Editing a nanobody against a VOC domain-containing protein

An isoleucine on one of the target's helices is the landmark of this site, a VOC domain-containing protein offering a hydrophobic side chain around which the starting nanobody gathers several of its own. Binding effects and structures here all come from computation, and none has been measured.

The target sequence: MEKLIHSILAVFPTPNIEETAKYYNEVMGFRMVKYLDVKEPHICLYRDRVEIILTKANSEKIYTNRELYGYGEDSYFITDNQEALQNEFISKGAKIVRPLHITDYNNLEFVLEDIDGRWIAFGMKQK

The starting nanobody: QVQLVESGGGPVEAGGSLRLSCAASGRTDSIQYMAWFRQAPGKEREFLSVLFLEDDITSIADSVKGRFTMSRDPAKITVYLQMNGLKPEDTAVYYCAAYLSDASRRRSSFSALYDWGQGTQVTVSS

Structure prediction before any mutation:
Amino acid sequence: MEKLIHSILAVFPTPNIEETAKYYNEVMGFRMVKYLDVKEPHICLYRDRVEIILTKANSEKIYTNRELYGYGEDSYFITDNQEALQNEFISKGAKIVRPLHITDYNNLEFVLEDIDGRWIAFGMKQK
Amino acid sequence: QVQLVESGGGPVEAGGSLRLSCAASGRTDSIQYMAWFRQAPGKEREFLSVLFLEDDITSIADSVKGRFTMSRDPAKITVYLQMNGLKPEDTAVYYCAAYLSDASRRRSSFSALYDWGQGTQVTVSS
Repeated sequence: MEKLIHSILAVFPTPNIEETAKYYNEVMGFRMVKYLDVKEPHICLYRDRVEIILTKANSEKIYTNRELYGYGEDSYFITDNQEALQNEFISKGAKIVRPLHITDYNNLEFVLEDIDGRWIAFGMKQK
Repeated sequence: QVQLVESGGGPVEAGGSLRLSCAASGRTDSIQYMAWFRQAPGKEREFLSVLFLEDDITSIADSVKGRFTMSRDPAKITVYLQMNGLKPEDTAVYYCAAYLSDASRRRSSFSALYDWGQGTQVTVSS
């Protein structure tokens, strides 16, 4: 059967798109493409097969899934190089809120908190 | 916010071992993790290892895995870096760093959120 959905990307609202983009570039190694001279300014972030679009939020505070619903991360990125990635992020000053561990569902993952307070997990199910 | 004092550096022959210490004082109850870095002349600071204080989970950079290990004294906030099989390329100033759970973020530099020690020199001779 022909595939009709090819990929997904995340849309992250932020109080300051340039400041958040700088964080993703310097700490998490995303490259950026800025679209600032348009009706809806935004910045696209790229690393490997991951794309994130940063958009201007109407609020100075980003409310997270844990704050609104009592649980959950705000995004989950799939990686099988979890320890190396955690060490890279730490070398750049990342806030690690849950260090690398095996979950009850047999995922090997860690969780960082980004500049806007989002909890982002990086992991994969262990075989 | 915290004061970090490294010790244990010095000259050592290739193939030898050293154990570095980093004693933390001040607001030590706010430390989330401690890390070791090093900086060789003319090079950028290189991450070596991290220890998370809540559960003693550690991680070691691939470049030194198998030779370096990180640990701590549970009675006080002192972390150690055990360095075995030292090579001339390990010659560097070794820094201890602490990440505090309540650190403010700043626009100019995200690595400025660490509290740093003053460093200890390790010199490995052939």

Numbering runs sequentially along each chain, with no antibody scheme. The landmark is target Ile90, touched by the binder's Tyr33 (CDR1), Phe47 (framework), and Val50 and Phe52 (CDR2). Nearby, binder Ser59 hydrogen-bonds to target Glu83 and Asn87, while CDR3 reaches across target Lys95, Glu113, Ile115 and Tyr23. Below, edited residues are the binder's and their partners are the target's. Each trial is compared with the incumbent, the best design so far.

The first trial is Phe52→His, and modelling suggests poorer binding. The phenyl ring lies against Gln86, Ile90, Ile96 and Pro99, a mostly nonpolar patch. The variant cannot be placed reliably, but a smaller, more polar ring plausibly suits that patch less well. Phe52 stays.

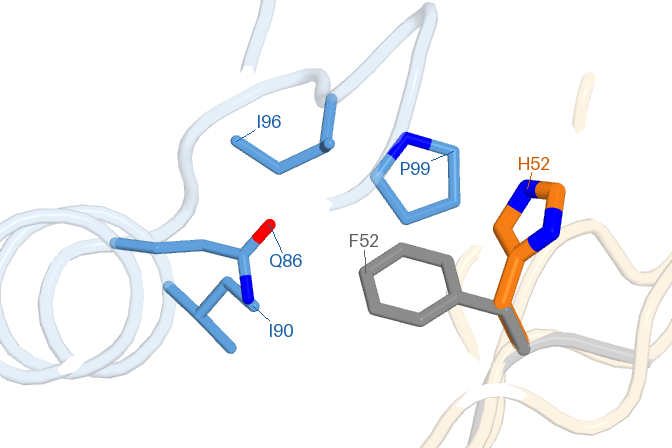
Phe52→His overlaid on the earlier pose near Gln86, Ile90, Ile96 and Pro99, with the old side chain gray, the new one orange and target residues blue. Dashes in these pictures mark polar contacts in a single prediction; a bond that most other predictions lack is treated as absent in the text.

For the Tyr99→Met, Phe110→Tyr variant, both edits in CDR3, predicted binding strength grows. Met99 keeps the contact with Lys95 and gives up Ala94. Tyr110 still rests on Tyr23 and Val27 but leaves Ile115. Elsewhere, Gln32 loses its hydrogen bond to the Ile96 backbone, Tyr33 leaves Ile90, and Arg105 no longer sits close to the like-charged Lys95. That relief may help, though neither edit can be credited alone. This becomes the incumbent.

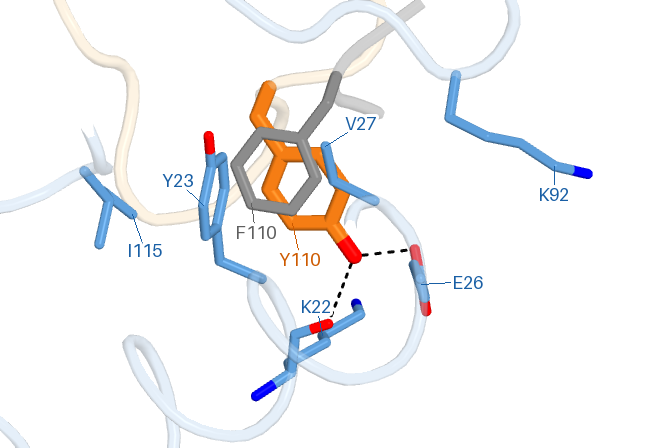
Phe110→Tyr beside target Tyr23, Val27 and Ile115.

Once Phe52→Ile is in the sequence, affinity is expected to be far lower. The contacts with Ile90, Ile96 and Pro99 give way to no dependable pose. Since histidine also fares poorly, the position seems to need a broad, nonpolar ring, which a branched aliphatic chain cannot imitate.

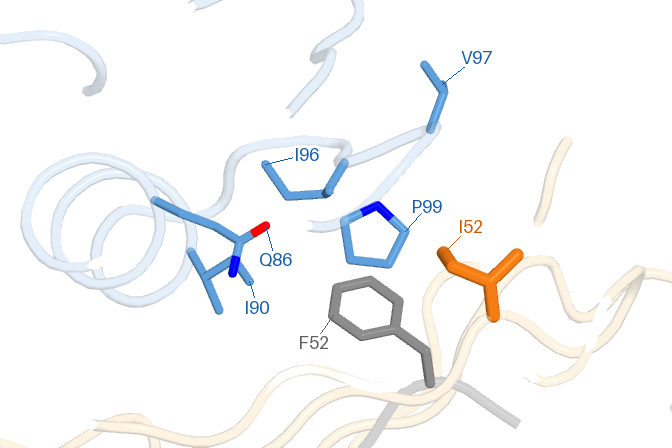
Phe52→Ile among target Ile90, Ile96 and Pro99.

Next come Arg107→Thr and Tyr110→Phe, and computed binding stays about where it is. Neither residue at 107 holds a steady contact. Phe110 adds Lys22, Glu26 and Ile115 to Tyr23 and Val27, but Arg105 is again near Lys95. Either aromatic ring appears acceptable at 110, and the incumbent stands.

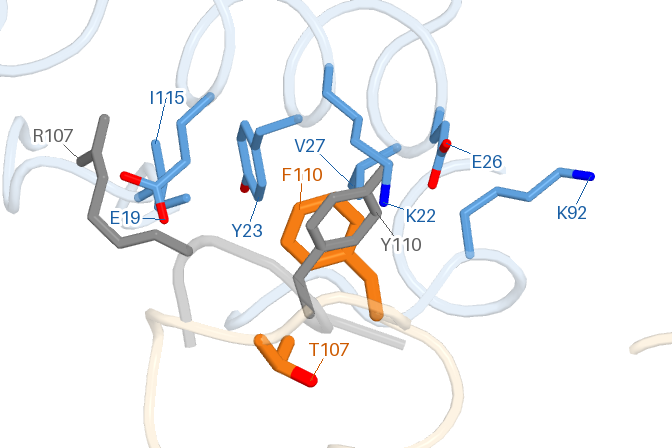
Tyr110→Phe and Arg107→Thr, with target Lys22, Tyr23, Glu26, Val27 and Ile115.

With Ser108→Leu and Tyr110→Arg installed, the nanobody is predicted to be an inferior binder. Ser108 only grazes Lys22, whereas Leu108 reaches Glu19. Arg110 abandons Tyr23 and Val27 and brings its positive charge near Lys22. Exchanging ring packing for repulsion is the likely cost, although the leucine's share is unknown. Both edits are dropped.

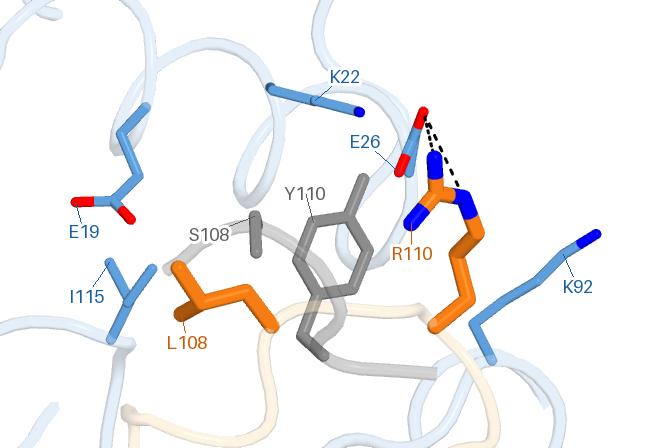
Ser108→Leu and Tyr110→Arg near target Glu19 and Lys22, with the old binder overlaid on the new pose.

Modelling Gln32→Thr with Tyr33→Arg in CDR1 suggests much poorer binding. In the incumbent, Gln32 brushes Lys95 and Ile96, while Tyr33 hydrogen-bonds to the Ala94 backbone and leans on Ile96. The variant has no trustworthy pose. Tyrosine has more to lose, and arginine would bring a charge toward Lys95, but the edits cannot be separated. Neither is kept.

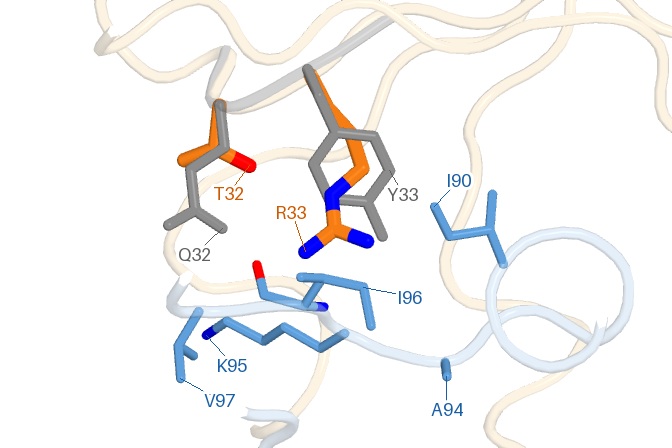
Gln32→Thr and Tyr33→Arg overlaid on the earlier pose by target Ala94, Lys95 and Ile96.

For the Ser59→Val, Arg105→Lys variant, expected binding strength shrinks sharply. Ser59 hydrogen-bonds to Glu83 and Asn87, and Arg105 forms a salt bridge with Glu113 while lying over Ile115 and Gly117. The new pose is uncertain. Valine has no hydroxyl to offer, and lysine keeps the charge with a different reach, so either could contribute. The incumbent holds.

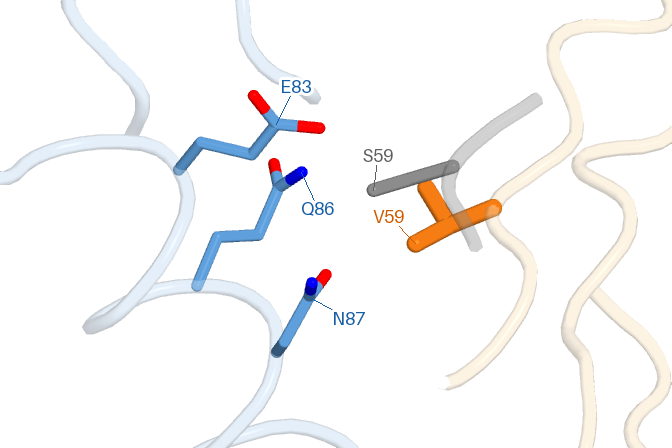
Ser59→Val facing target Glu83, Gln86 and Asn87.

Once Val50→Ile and Arg107→Asn are in, predicted affinity is much lower. Val50 sits directly on Ile90, whereas Arg107 has no lasting partner. No convincing pose emerges, but the earlier tolerance of threonine at 107 points suspicion at 50, where an extra carbon may crowd a close fit. Both are discarded.

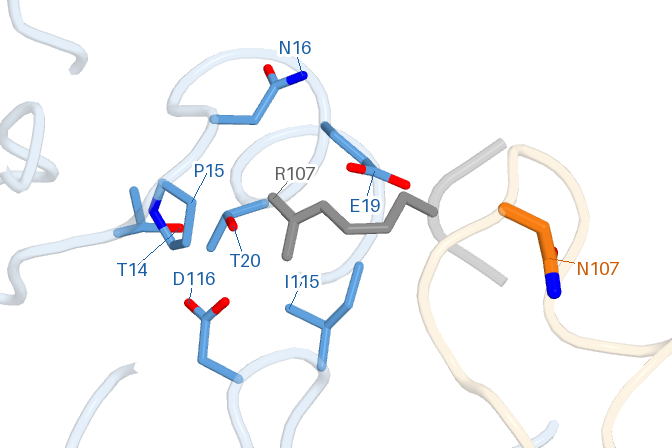
Arg107→Asn near target Asn16, Glu19 and Asp116.

The next trial is Ser59→Lys alone, and modelled binding goes down steeply. A lysine might look like a natural partner for Glu83, yet the variant finds no settled pose. The long chain probably cannot fit where serine's short hydroxyl reaches Glu83 and Asn87. Ser59 remains.

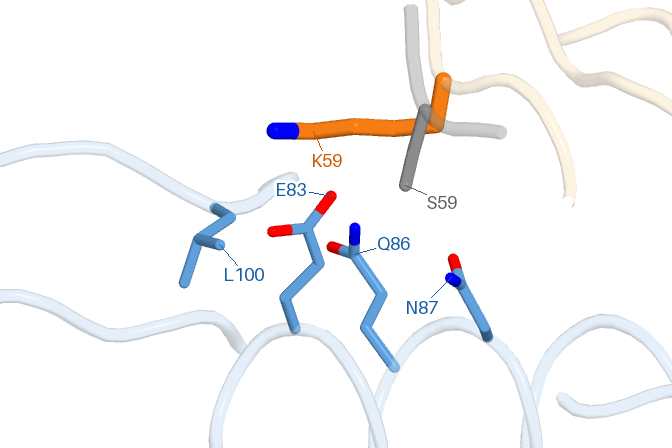
Ser59→Lys beside target Glu83 and Asn87.

With Ser59→Val and Arg105→Leu installed, the prediction is a weaker binder. Val59 touches Glu83 but loses the hydrogen bonds. Leu105 trades the Glu113 salt bridge for packing against Lys95 and Asp114, keeping Ile115, which binder Arg106 now also touches. The added packing apparently fails to repay the lost polar contacts, and the pair is dropped. Because a pose survives here, valine alone seems unlikely to explain the larger loss with Lys105.

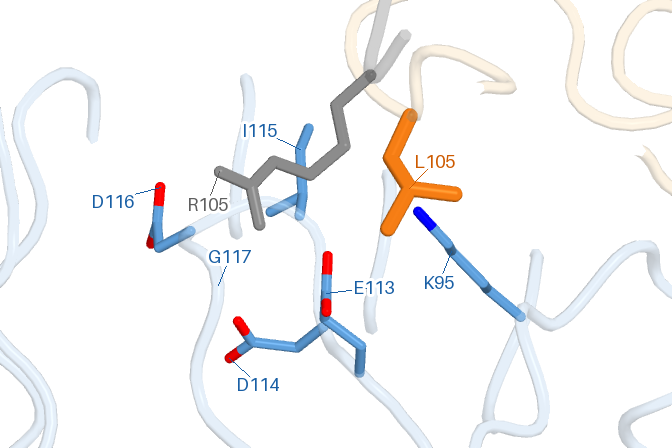
Arg105→Leu among target Lys95, Glu113, Asp114 and Ile115.

Calculations on Val50→Ser with Arg107→Lys suggest far poorer binding, with no reliable pose to inspect. The edit at 107 conserves the charge of a residue without a steady contact. The likelier culprit is serine, which replaces the nonpolar surface against Ile90 with a small polar group. The incumbent is unchanged.

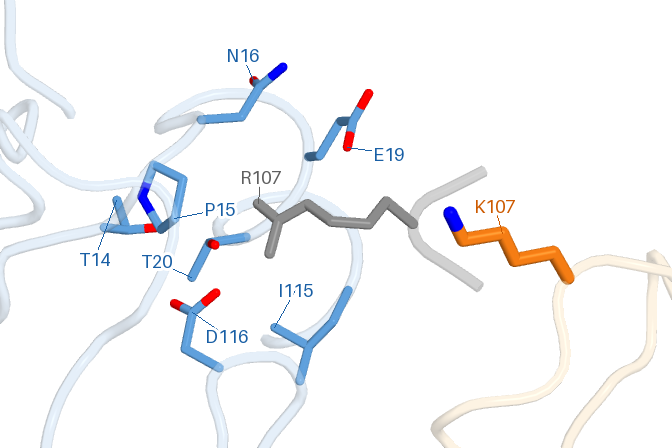
Arg107→Lys overlaid on the earlier pose near target Glu19, Ile115 and Asp116.

For the Val50→Leu, Tyr110→Arg variant, computed binding strength falls a long way. The edits disturb packing at Ile90 and at Tyr23 and Val27, and the complex is no longer placed with confidence. Arg110 appeared earlier in a milder loss, so leucine may add a penalty of its own. Neither carries forward.

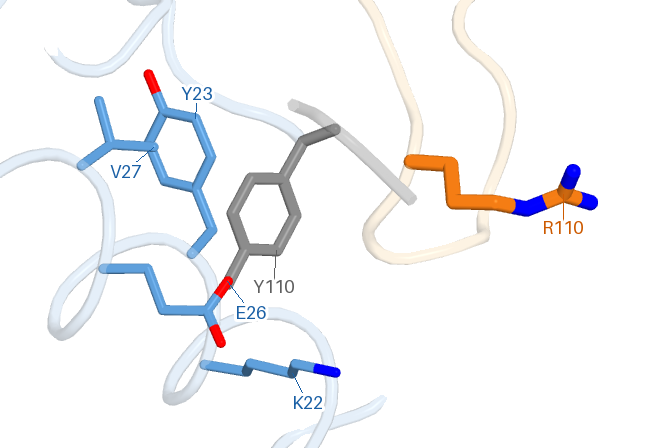
Tyr110→Arg beside target Lys22, Tyr23 and Val27.

Once Ser59→Thr and Arg105→Ala are in the sequence, expected affinity is lower. Thr59 keeps the hydrogen bond to Asn87 but loses Glu83. Ala105 touches Tyr23 and Ile115 without any bond to Glu113, and binder Arg106 picks up Ile115. Each edit leaves a target glutamate without its hydrogen-bonding partner at that position, which may explain the result. Both are set aside.

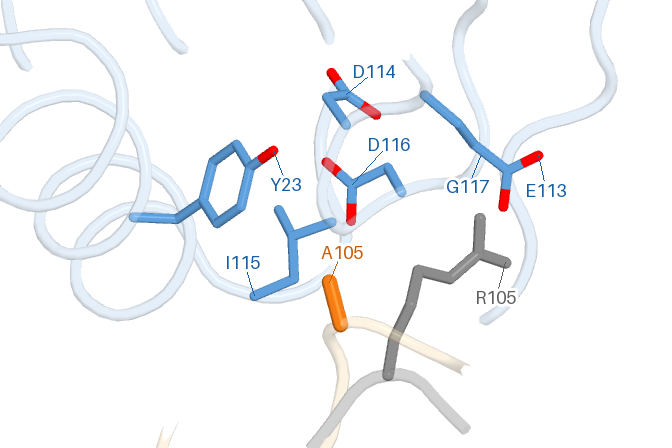
Arg105→Ala near target Tyr23, Glu113 and Ile115.

Then comes Ser59→Leu, and predicted binding drops heavily. Leucine cannot reproduce serine's hydrogen bonds to Glu83 and Asn87, and no credible pose is found. Together with lysine, it suggests that this polar spot has little room for a large side chain, charged or greasy. Serine is retained.

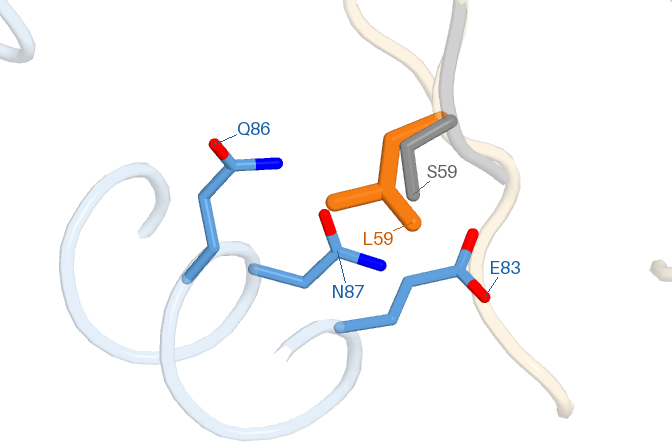
Ser59→Leu overlaid on the earlier pose by target Glu83 and Asn87.

With Gln32→Trp and Arg107→Thr installed, the nanobody is modelled as a superior binder. Where glutamine only skims Lys95 and Ile96, tryptophan lays its ring on Val97. Thr107 lightly touches Lys22, and binder Arg106 gains Ile115. The new hydrophobic contact is a plausible cause, since Thr107 was earlier part of a neutral pair, but tryptophan is never tested alone. This is the new incumbent.

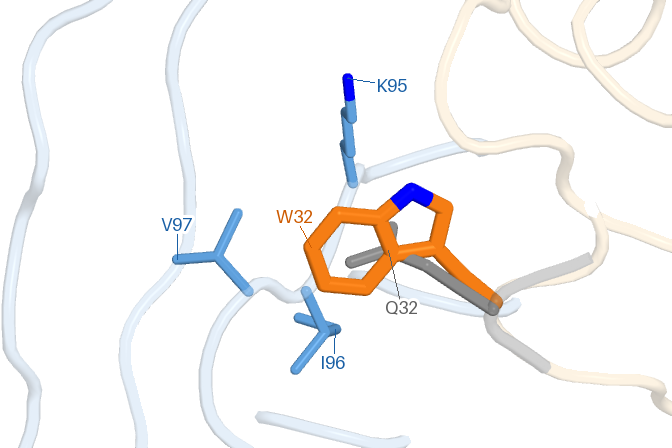
Gln32→Trp next to target Lys95, Ile96 and Val97.

Modelling Arg105→Thr with Arg106→Lys suggests better binding. Thr105 replaces the Glu113 salt bridge with hydrogen bonds to Glu113 and the Asp114 backbone, and nestles against Lys95. Lys106 preserves arginine's salt bridges to Glu19 and Asp116 and its contact with Ile115. Elsewhere, the backbone of binder Ala103 bonds to Lys95, and Tyr110 bonds to the Tyr23 backbone. A short hydroxyl side chain may let CDR3 settle closer while still satisfying Glu113, which leucine and alanine cannot do. The edits share the credit and both carry forward.

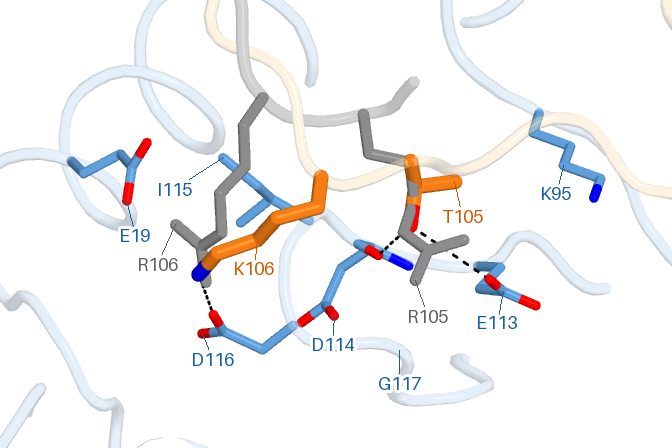
Arg105→Thr and Arg106→Lys with target Glu19, Lys95, Glu113, Asp114 and Asp116.

For the Ser111→Leu variant, predicted binding strength grows. Ser111 in CDR3 has no steady partner, whereas leucine reaches Lys92, presumably lying along the nonpolar stretch of its side chain. That seems to outweigh binder Tyr114 losing its packing against Gly93, and the edit is kept.

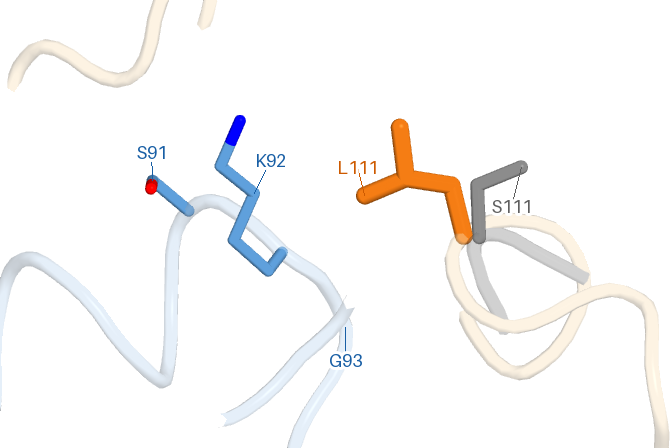
Ser111→Leu beside target Ser91, Lys92 and Gly93.

That variant is the best overall, with a confidently modelled interface and predicted binding far better than the start. It carries Gln32→Trp, Tyr99→Met, Arg105→Thr, Arg106→Lys, Arg107→Thr, Phe110→Tyr and Ser111→Leu.

Its sequence: QVQLVESGGGPVEAGGSLRLSCAASGRTDSIWYMAWFRQAPGKEREFLSVLFLEDDITSIADSVKGRFTMSRDPAKITVYLQMNGLKPEDTAVYYCAAMLSDASTKTSSYLALYDWGQGTQVTVSS

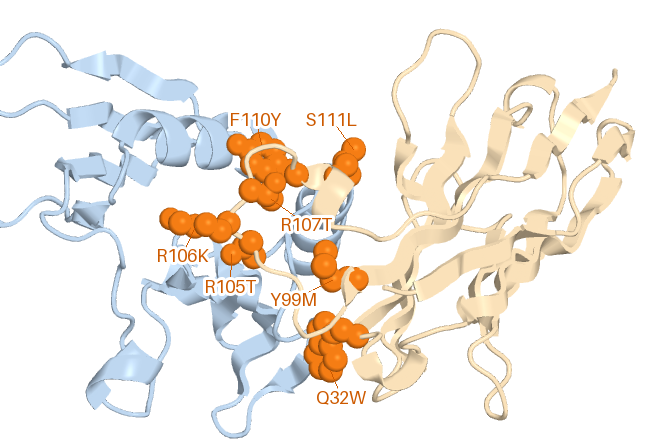
The final complex, with the target pale blue, the binder pale orange and side chains that differ from the start as orange spheres.

For this target, the predictions favor keeping the nonpolar core around Ile90, Ile96 and Pro99: binder Phe47, a snug valine at 50 and a phenyl ring at 52. They favor a small serine at 59 for target Glu83 and Asn87, and tyrosines at 33 and 114 for the target's backbone. Around the edge, they favor tryptophan at 32 on Val97, methionine at 99 on Lys95, threonine at 105 for Glu113 and Asp114, a positive charge at 106 for Asp116, an aromatic ring at 110 on Tyr23 and Val27, and leucine at 111 on Lys92. They argue against bulk at 59, replacing Phe52, resizing Val50, leaving Glu113 without a polar partner, and putting arginine at 110 near Lys22. The evidence is firmest at 52, 59 and 111, where edits are tested singly.